The binder covered a surface made mostly of β-strands on the ATP synthase epsilon chain, where valine, isoleucine and leucine side chains lay among charged residues and loop prolines. All structures and binding effects described here were computed, and none was tested by experiment.

Target sequence: MYLEIVSPEATLFSSDVDSVVVPGANGEFQMLNNHAPIVSLLTAGTVKIHTHSQTHLVFDELHATVVPQADDDKILTVKINSGTVEMKDNKVIVLAD

Starting 67-residue minibinder: MSEDEVRALIEALERHFERYAKGSKEILERFVEVLERYIERVSDSVPERFVERFKRLLEAAEEELRS

Here is the predicted structure of the unmutated complex.
Amino acid sequence: MYLEIVSPEATLFSSDVDSVVVPGANGEFQMLNNHAPIVSLLTAGTVKIHTHSQTHLVFDELHATVVPQADDDKILTVKINSGTVEMKDNKVIVLAD
Amino acid sequence: MSEDEVRALIEALERHFERYAKGSKEILERFVEVLERYIERVSDSVPERFVERFKRLLEAAEEELRS
């Protein structure tokens, strides 16, 4: 599936991913391929991006806000203060603040 | 989505717009894309007053792109 994470200042992440976990208002939830269409509010927390099958990612070209997880560098993290997420047709767009 | 959830979503998008409008044209175009997708999703399933609120926000964002 394709993930975009956008902030008012820049696009923070834009690539194919295996899944994404977002900090929803009622707790973290995971979005996968063929997930039903969803629109949700996000709270302060961490967006976790699972990339284990995405061999084309080059960490040196990632925005500074995108940080590999210490115990598994195929999980990328982005801290957000708030946001919204929309998923349709295996494309996920996060509007972050 | 419940009415309360839709209200919270549109209020969040209105707050996002204030900051996204000060960003680059590319960033504002992404915001417009998201609004168009939200309107498409909700137009048949929520009270018309919310659909109109989403549409007014979209119009404001499109006007900002043109300025």
């Amino acid at each position: 599936m394709y993930l975009e994470i956008v902030s008012p200042e820049a696009t923070l992440f834009s690539s194919d991913v295996d899944s994404v976990v977002v900090p929803g208002a009622n707790g973290e939830f995971q979005m996968l391929n063929n997930h039903a269409p969803i629109v949700s509010l996000l709270t302060a927390g961490t967006v976790k991006i699972h990339t284990h099958s995405q061999t084309h990612l080059v960490f040196d070209e990632l925005h500074a806000t995108v940080v590999p997880q210490a115990d598994d560098d195929k999980i990328l993290t982005v801290k957000i203060n708030s946001g919204t997420v929309e998923m349709k047709d295996n494309k996920v767009i996060v509007l972050a603040d | 989505m419940s009415e309360d959830e839709v209200r919270a979503l549109i209020e969040a998008l209105e707050r996002h717009f204030e900051r996204y409008a000060k960003g680059s044209k590319e960033i504002l175009e992404r915001f417009v894309e998201v609004l168009e997708r939200y309107i498409e999703r909700v137009s048949d399933s929520v009270p018309e007053r919310f659909v109109e609120r989403f549409k007014r926000l979209l119009e404001a964002a499109e006007e900002e792109l043109r300025s």

The binder's first two helices formed the interface. Each round mutated the incumbent, the best design up to that point.

Round 1 made R30Y+F31E in helix 2, and predicted affinity decreased sharply. Arg30 had formed a salt bridge with target Glu4 and touched Val6, while Phe31 had rested on target Leu95. The variant could not be placed reliably, so its contacts were unknown. Putting a carboxylate against leucine was a plausible cost, but the two mutations were not separated.

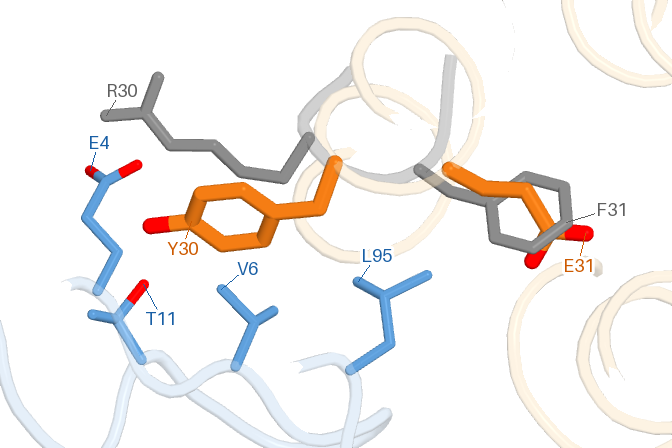
R30Y+F31E laid onto the earlier design's pose near target Glu4, Val6 and Leu95, with old side chains gray, new ones orange and target residues blue. Each close-up shows one of several predicted models, with close polar atoms joined by dashes; the text follows the consensus of the predictions, so the two can differ.

Round 2 tried R41I, with a positive predicted effect. Arg41, in helix 2, had lain against target Pro37, Ile38 and Val39. Isoleucine kept those contacts and also reached Lys88, although binder Arg30 slipped off target Val6. A branched hydrocarbon probably suited this largely nonpolar patch better than a charged group. The variant became the incumbent.

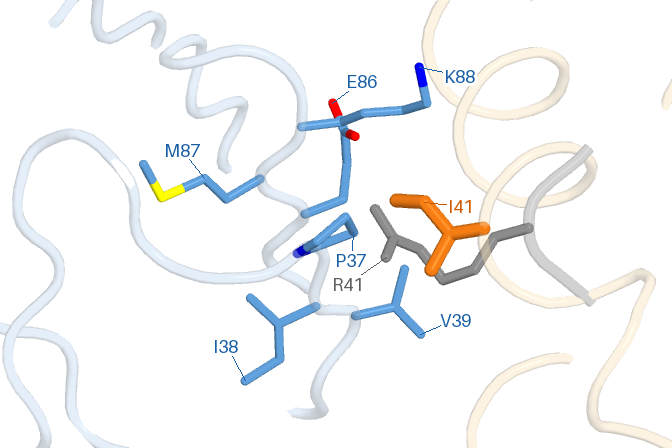
R41I beside target Pro37, Ile38, Val39 and Lys88.

In round 3, Y20F left predicted affinity about the same. The helix 1 ring still sat against target Val6, Ser7, Pro8 and Leu95, but without its hydroxyl it lost hydrogen bonds to the Val6 and Ala96 backbone. Either ring packing mattered more, or new contacts along helix 2 compensated. Tyr20 stayed.

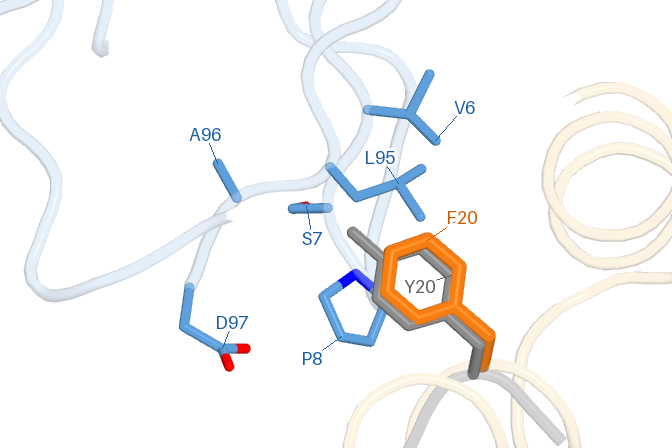
Y20F among target Val6, Pro8, Leu95 and Ala96.

Round 4 paired A8L+E33S, and the predicted effect was neutral. Position 8 in helix 1 only grazed target Leu41 with either side chain. In helix 2, serine gave up Glu33's salt bridge to target Lys91 but also removed a negative charge near target Glu4, changes that may have canceled. Neither mutation was kept.

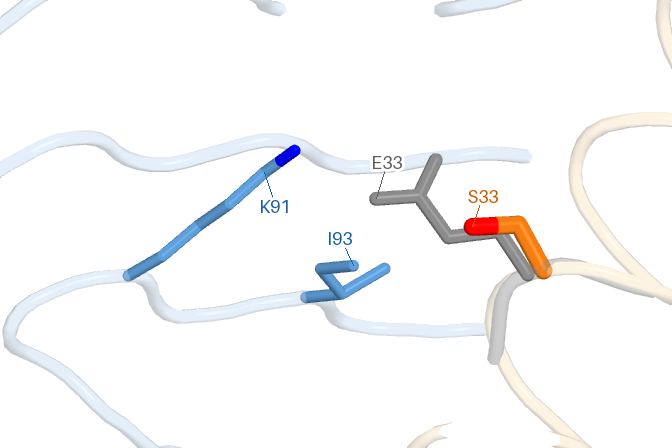
E33S near target Lys91 and Ile93.

K55R, in round 5, was expected neither to help nor to hurt, and was set aside. Neither lysine nor arginine made lasting contact with the target from this helix 3 position.

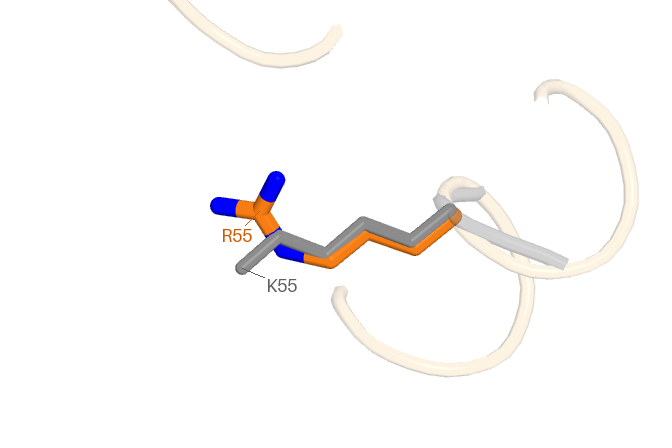
K55R, with no target residue close enough to draw.

Round 6 introduced I27H, and predicted affinity decreased. Ile27 in helix 2 had nestled against target Val6, Pro8 and Ala10. Histidine retained these, reached Glu9 and hydrogen-bonded to the backbone of Pro8 and Thr11. However, binder Leu9 lost touch with target Leu41, and binder Tyr20 no longer packed against target Val6. The new bonds may not have repaid the cost of stripping water from a polar ring, and Ile27 remained.

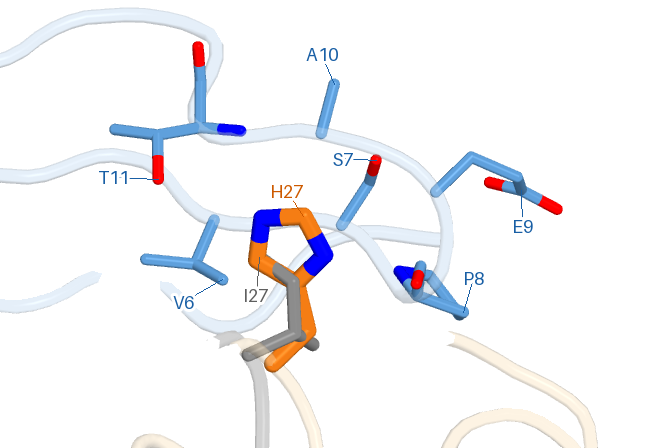
I27H beside target Val6, Pro8, Glu9, Ala10 and Thr11.

Round 7 combined E33V+Y38S in helix 2, and predicted affinity increased greatly. Val33 only brushed target Ile93, losing both the Lys91 salt bridge and the repulsion from Glu4. Tyr38 had leaned on target Val39 and Glu86 and hydrogen-bonded to Thr84, whereas serine scarcely reached Val39 and Glu86. Meanwhile, binder Arg30 regained target Val6, and binder Arg37 and Glu40 settled against target Lys88. Removing a bulky ring and a charge may have let the helix seat better, though neither mutation could be credited alone. Both entered the incumbent.

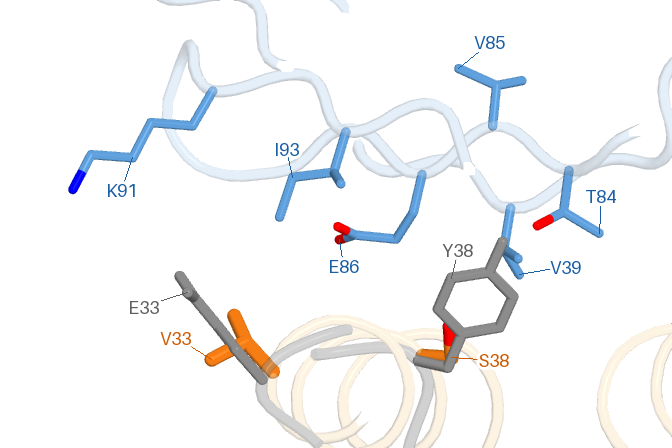
E33V+Y38S near target Val39, Thr84, Glu86, Lys91 and Ile93.

Round 8 repeated Y20F on this new incumbent, with no appreciable change in predicted affinity. Again the ring contacts survived and the backbone hydrogen bonds vanished. This time nothing was gained elsewhere, strengthening the inference that the ring did most of the work. Tyrosine was retained.

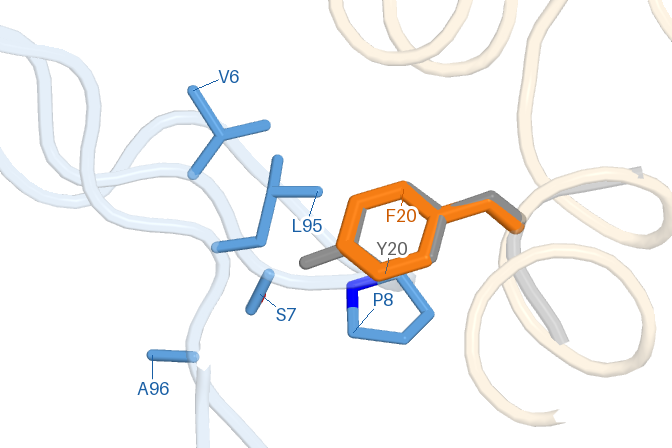
Y20F against target Val6, Ser7, Pro8, Leu95 and Ala96.

For R37E in round 9, the predicted effect was about neutral. Arg37 in helix 2 had formed a salt bridge with target Glu86 and hydrogen bonds to the backbone of Lys88 and Lys91. Glutamate faced a like charge at Glu86, and binder Glu40 and Ile41 lost their packing against target Lys88. A new salt bridge to target Lys91 perhaps offset these losses. The incumbent stood.

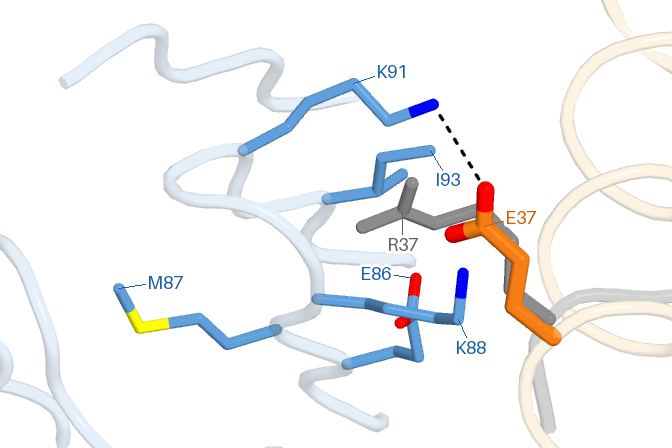
R37E near target Glu86, Lys88 and Lys91.

Round 10 brought R19M, and predicted affinity held steady. Methionine preserved this helix 1 position's contact with target Pro8 and replaced a salt bridge to Asp97 with simple packing, suggesting that the charge was dispensable. It was not carried forward.

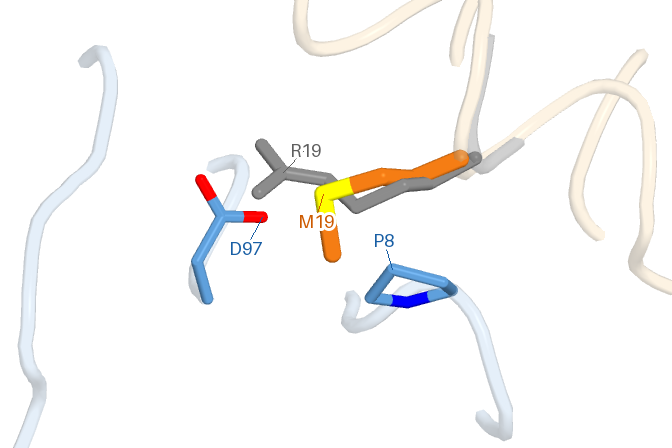
R19M beside target Pro8 and Asp97.

In round 11, the helix 1 pair L9R+L13M was expected to hurt. Arginine kept Leu9's contacts with target Val39 and Leu41 and added a hydrogen bond to the Val39 backbone. Met13 pressed against target Thr84 and Leu95, which leucine had only skimmed. The added contacts did not explain the decline, although placing a charge against nonpolar residues might have. Both mutations were dropped.

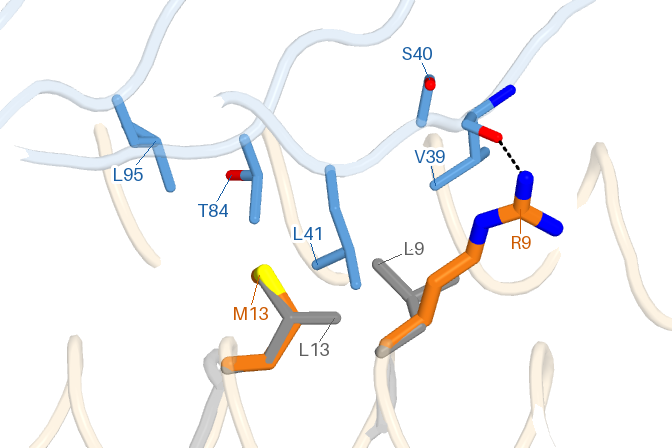
L9R+L13M near target Val39, Leu41, Thr84 and Leu95.

Round 12 reversed a charge with R30E, leaving predicted affinity essentially unchanged. The salt bridge to target Glu4 became a like-charge encounter, while contact with Val6 persisted. This tolerance pointed toward F31E as the problem in round 1, though tyrosine at position 30 was never tried alone. Arg30 stayed.

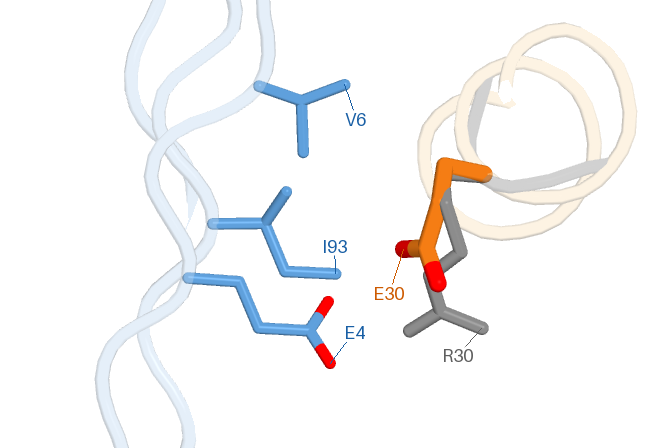
R30E near target Glu4, Val6 and Ile93.

With I41D in round 13, the predicted effect was negative. Ile41 had by then been touching target Pro37, Ile38, Glu86 and Lys88, whereas aspartate reached only Val39. Binder Arg37 also lost its hydrogen bonds to the target backbone. Isoleucine was kept, having outperformed side chains of either charge, which suggested a preference for nonpolar bulk here.

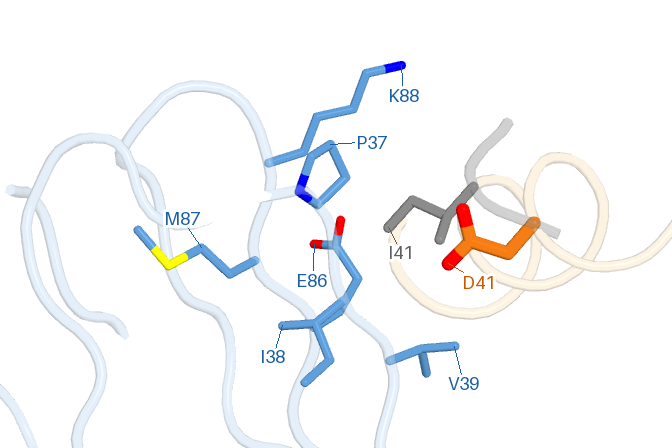
I41D beside target Pro37, Ile38, Val39, Glu86 and Lys88.

Round 14 made V34S, and predicted affinity increased. Serine maintained valine's contacts from helix 2 to target Ile93 and Leu95 while adding a hydrogen bond to Glu86. Binder His16 regained a hydrogen bond to the target's Leu95 backbone and binder Val42 met target Val39, though binder Glu40 and Ile41 lost some packing. A small hydroxyl side chain seemed to suit this boundary between nonpolar and acidic surface. V34S joined the incumbent.

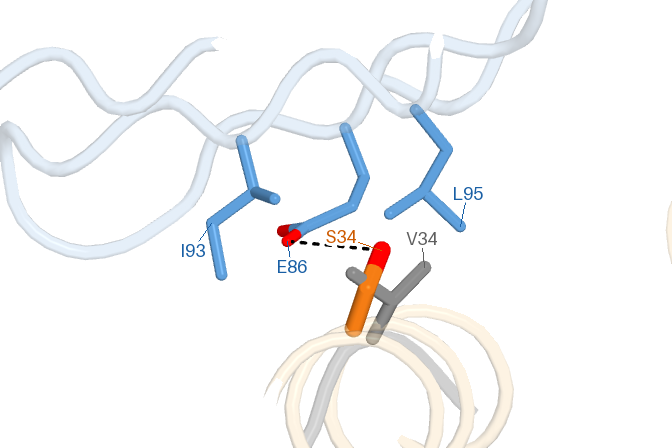
V34S among target Glu86, Ile93 and Leu95.

G23A followed in round 15, with a negligible predicted effect. In the loop between helices 1 and 2, alanine rested on target Pro8, which glycine had hardly reached, but binder Tyr20 lost its packing against target Val6. The trade appeared even, and glycine remained.

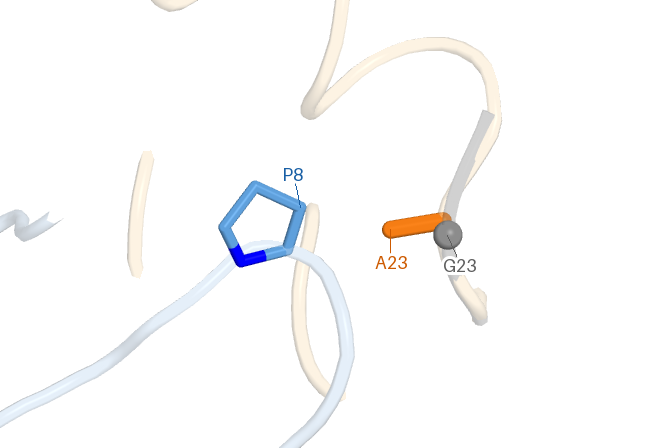
G23A next to target Pro8.

Round 16 tested A8T, and predicted affinity stayed level. Threonine made fuller contact with target Leu41 than alanine had, apparently to little benefit, and was not adopted.

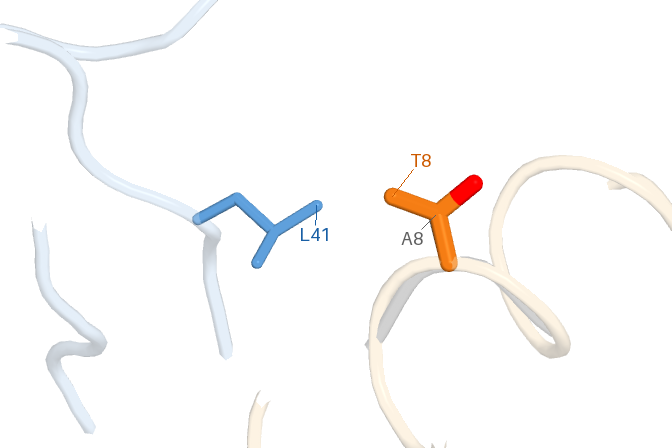
A8T next to target Leu41.

The best design overall carried E33V+V34S+Y38S+R41I. Its interface was modeled with confidence, and its predicted affinity was far above that of the start.

Final sequence: MSEDEVRALIEALERHFERYAKGSKEILERFVVSLERSIEIVSDSVPERFVERFKRLLEAAEEELRS

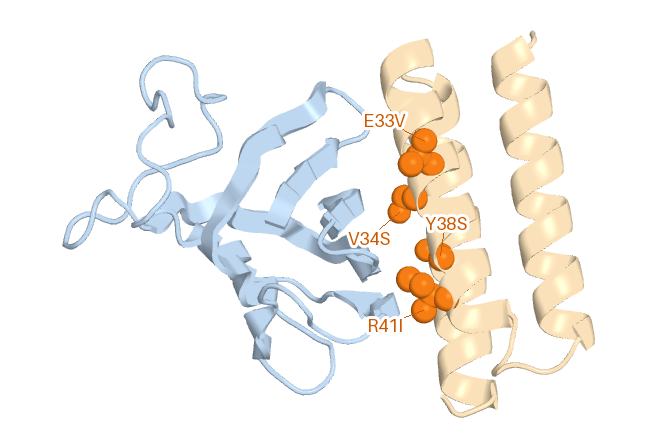
The final complex, with the target pale blue, the binder pale orange and the side chains of E33V+V34S+Y38S+R41I as orange spheres.

Against this target, the predictions favored nonpolar binder side chains on nonpolar patches: Ile41 over target Pro37, Ile38 and Val39, and Ile27 over target Val6, Pro8 and Ala10. Binder Phe31 on target Leu95 and binder Leu9 on target Val39 probably belonged in this group, though each was changed only within a pair. Either tyrosine or phenylalanine served at position 20, and binder His16, never mutated, supplied hydrogen bonds to target Thr84, Leu95 and Asp97. Along helix 2, the models preferred serine at 34, within reach of target Glu86, and a small serine at 38 together with valine at 33. The binder's arginines at 19, 30 and 37 were individually replaceable. The predictions argued against charge at 41, probably also at 9 and 31, and against a polar ring at 27, even one that added hydrogen bonds.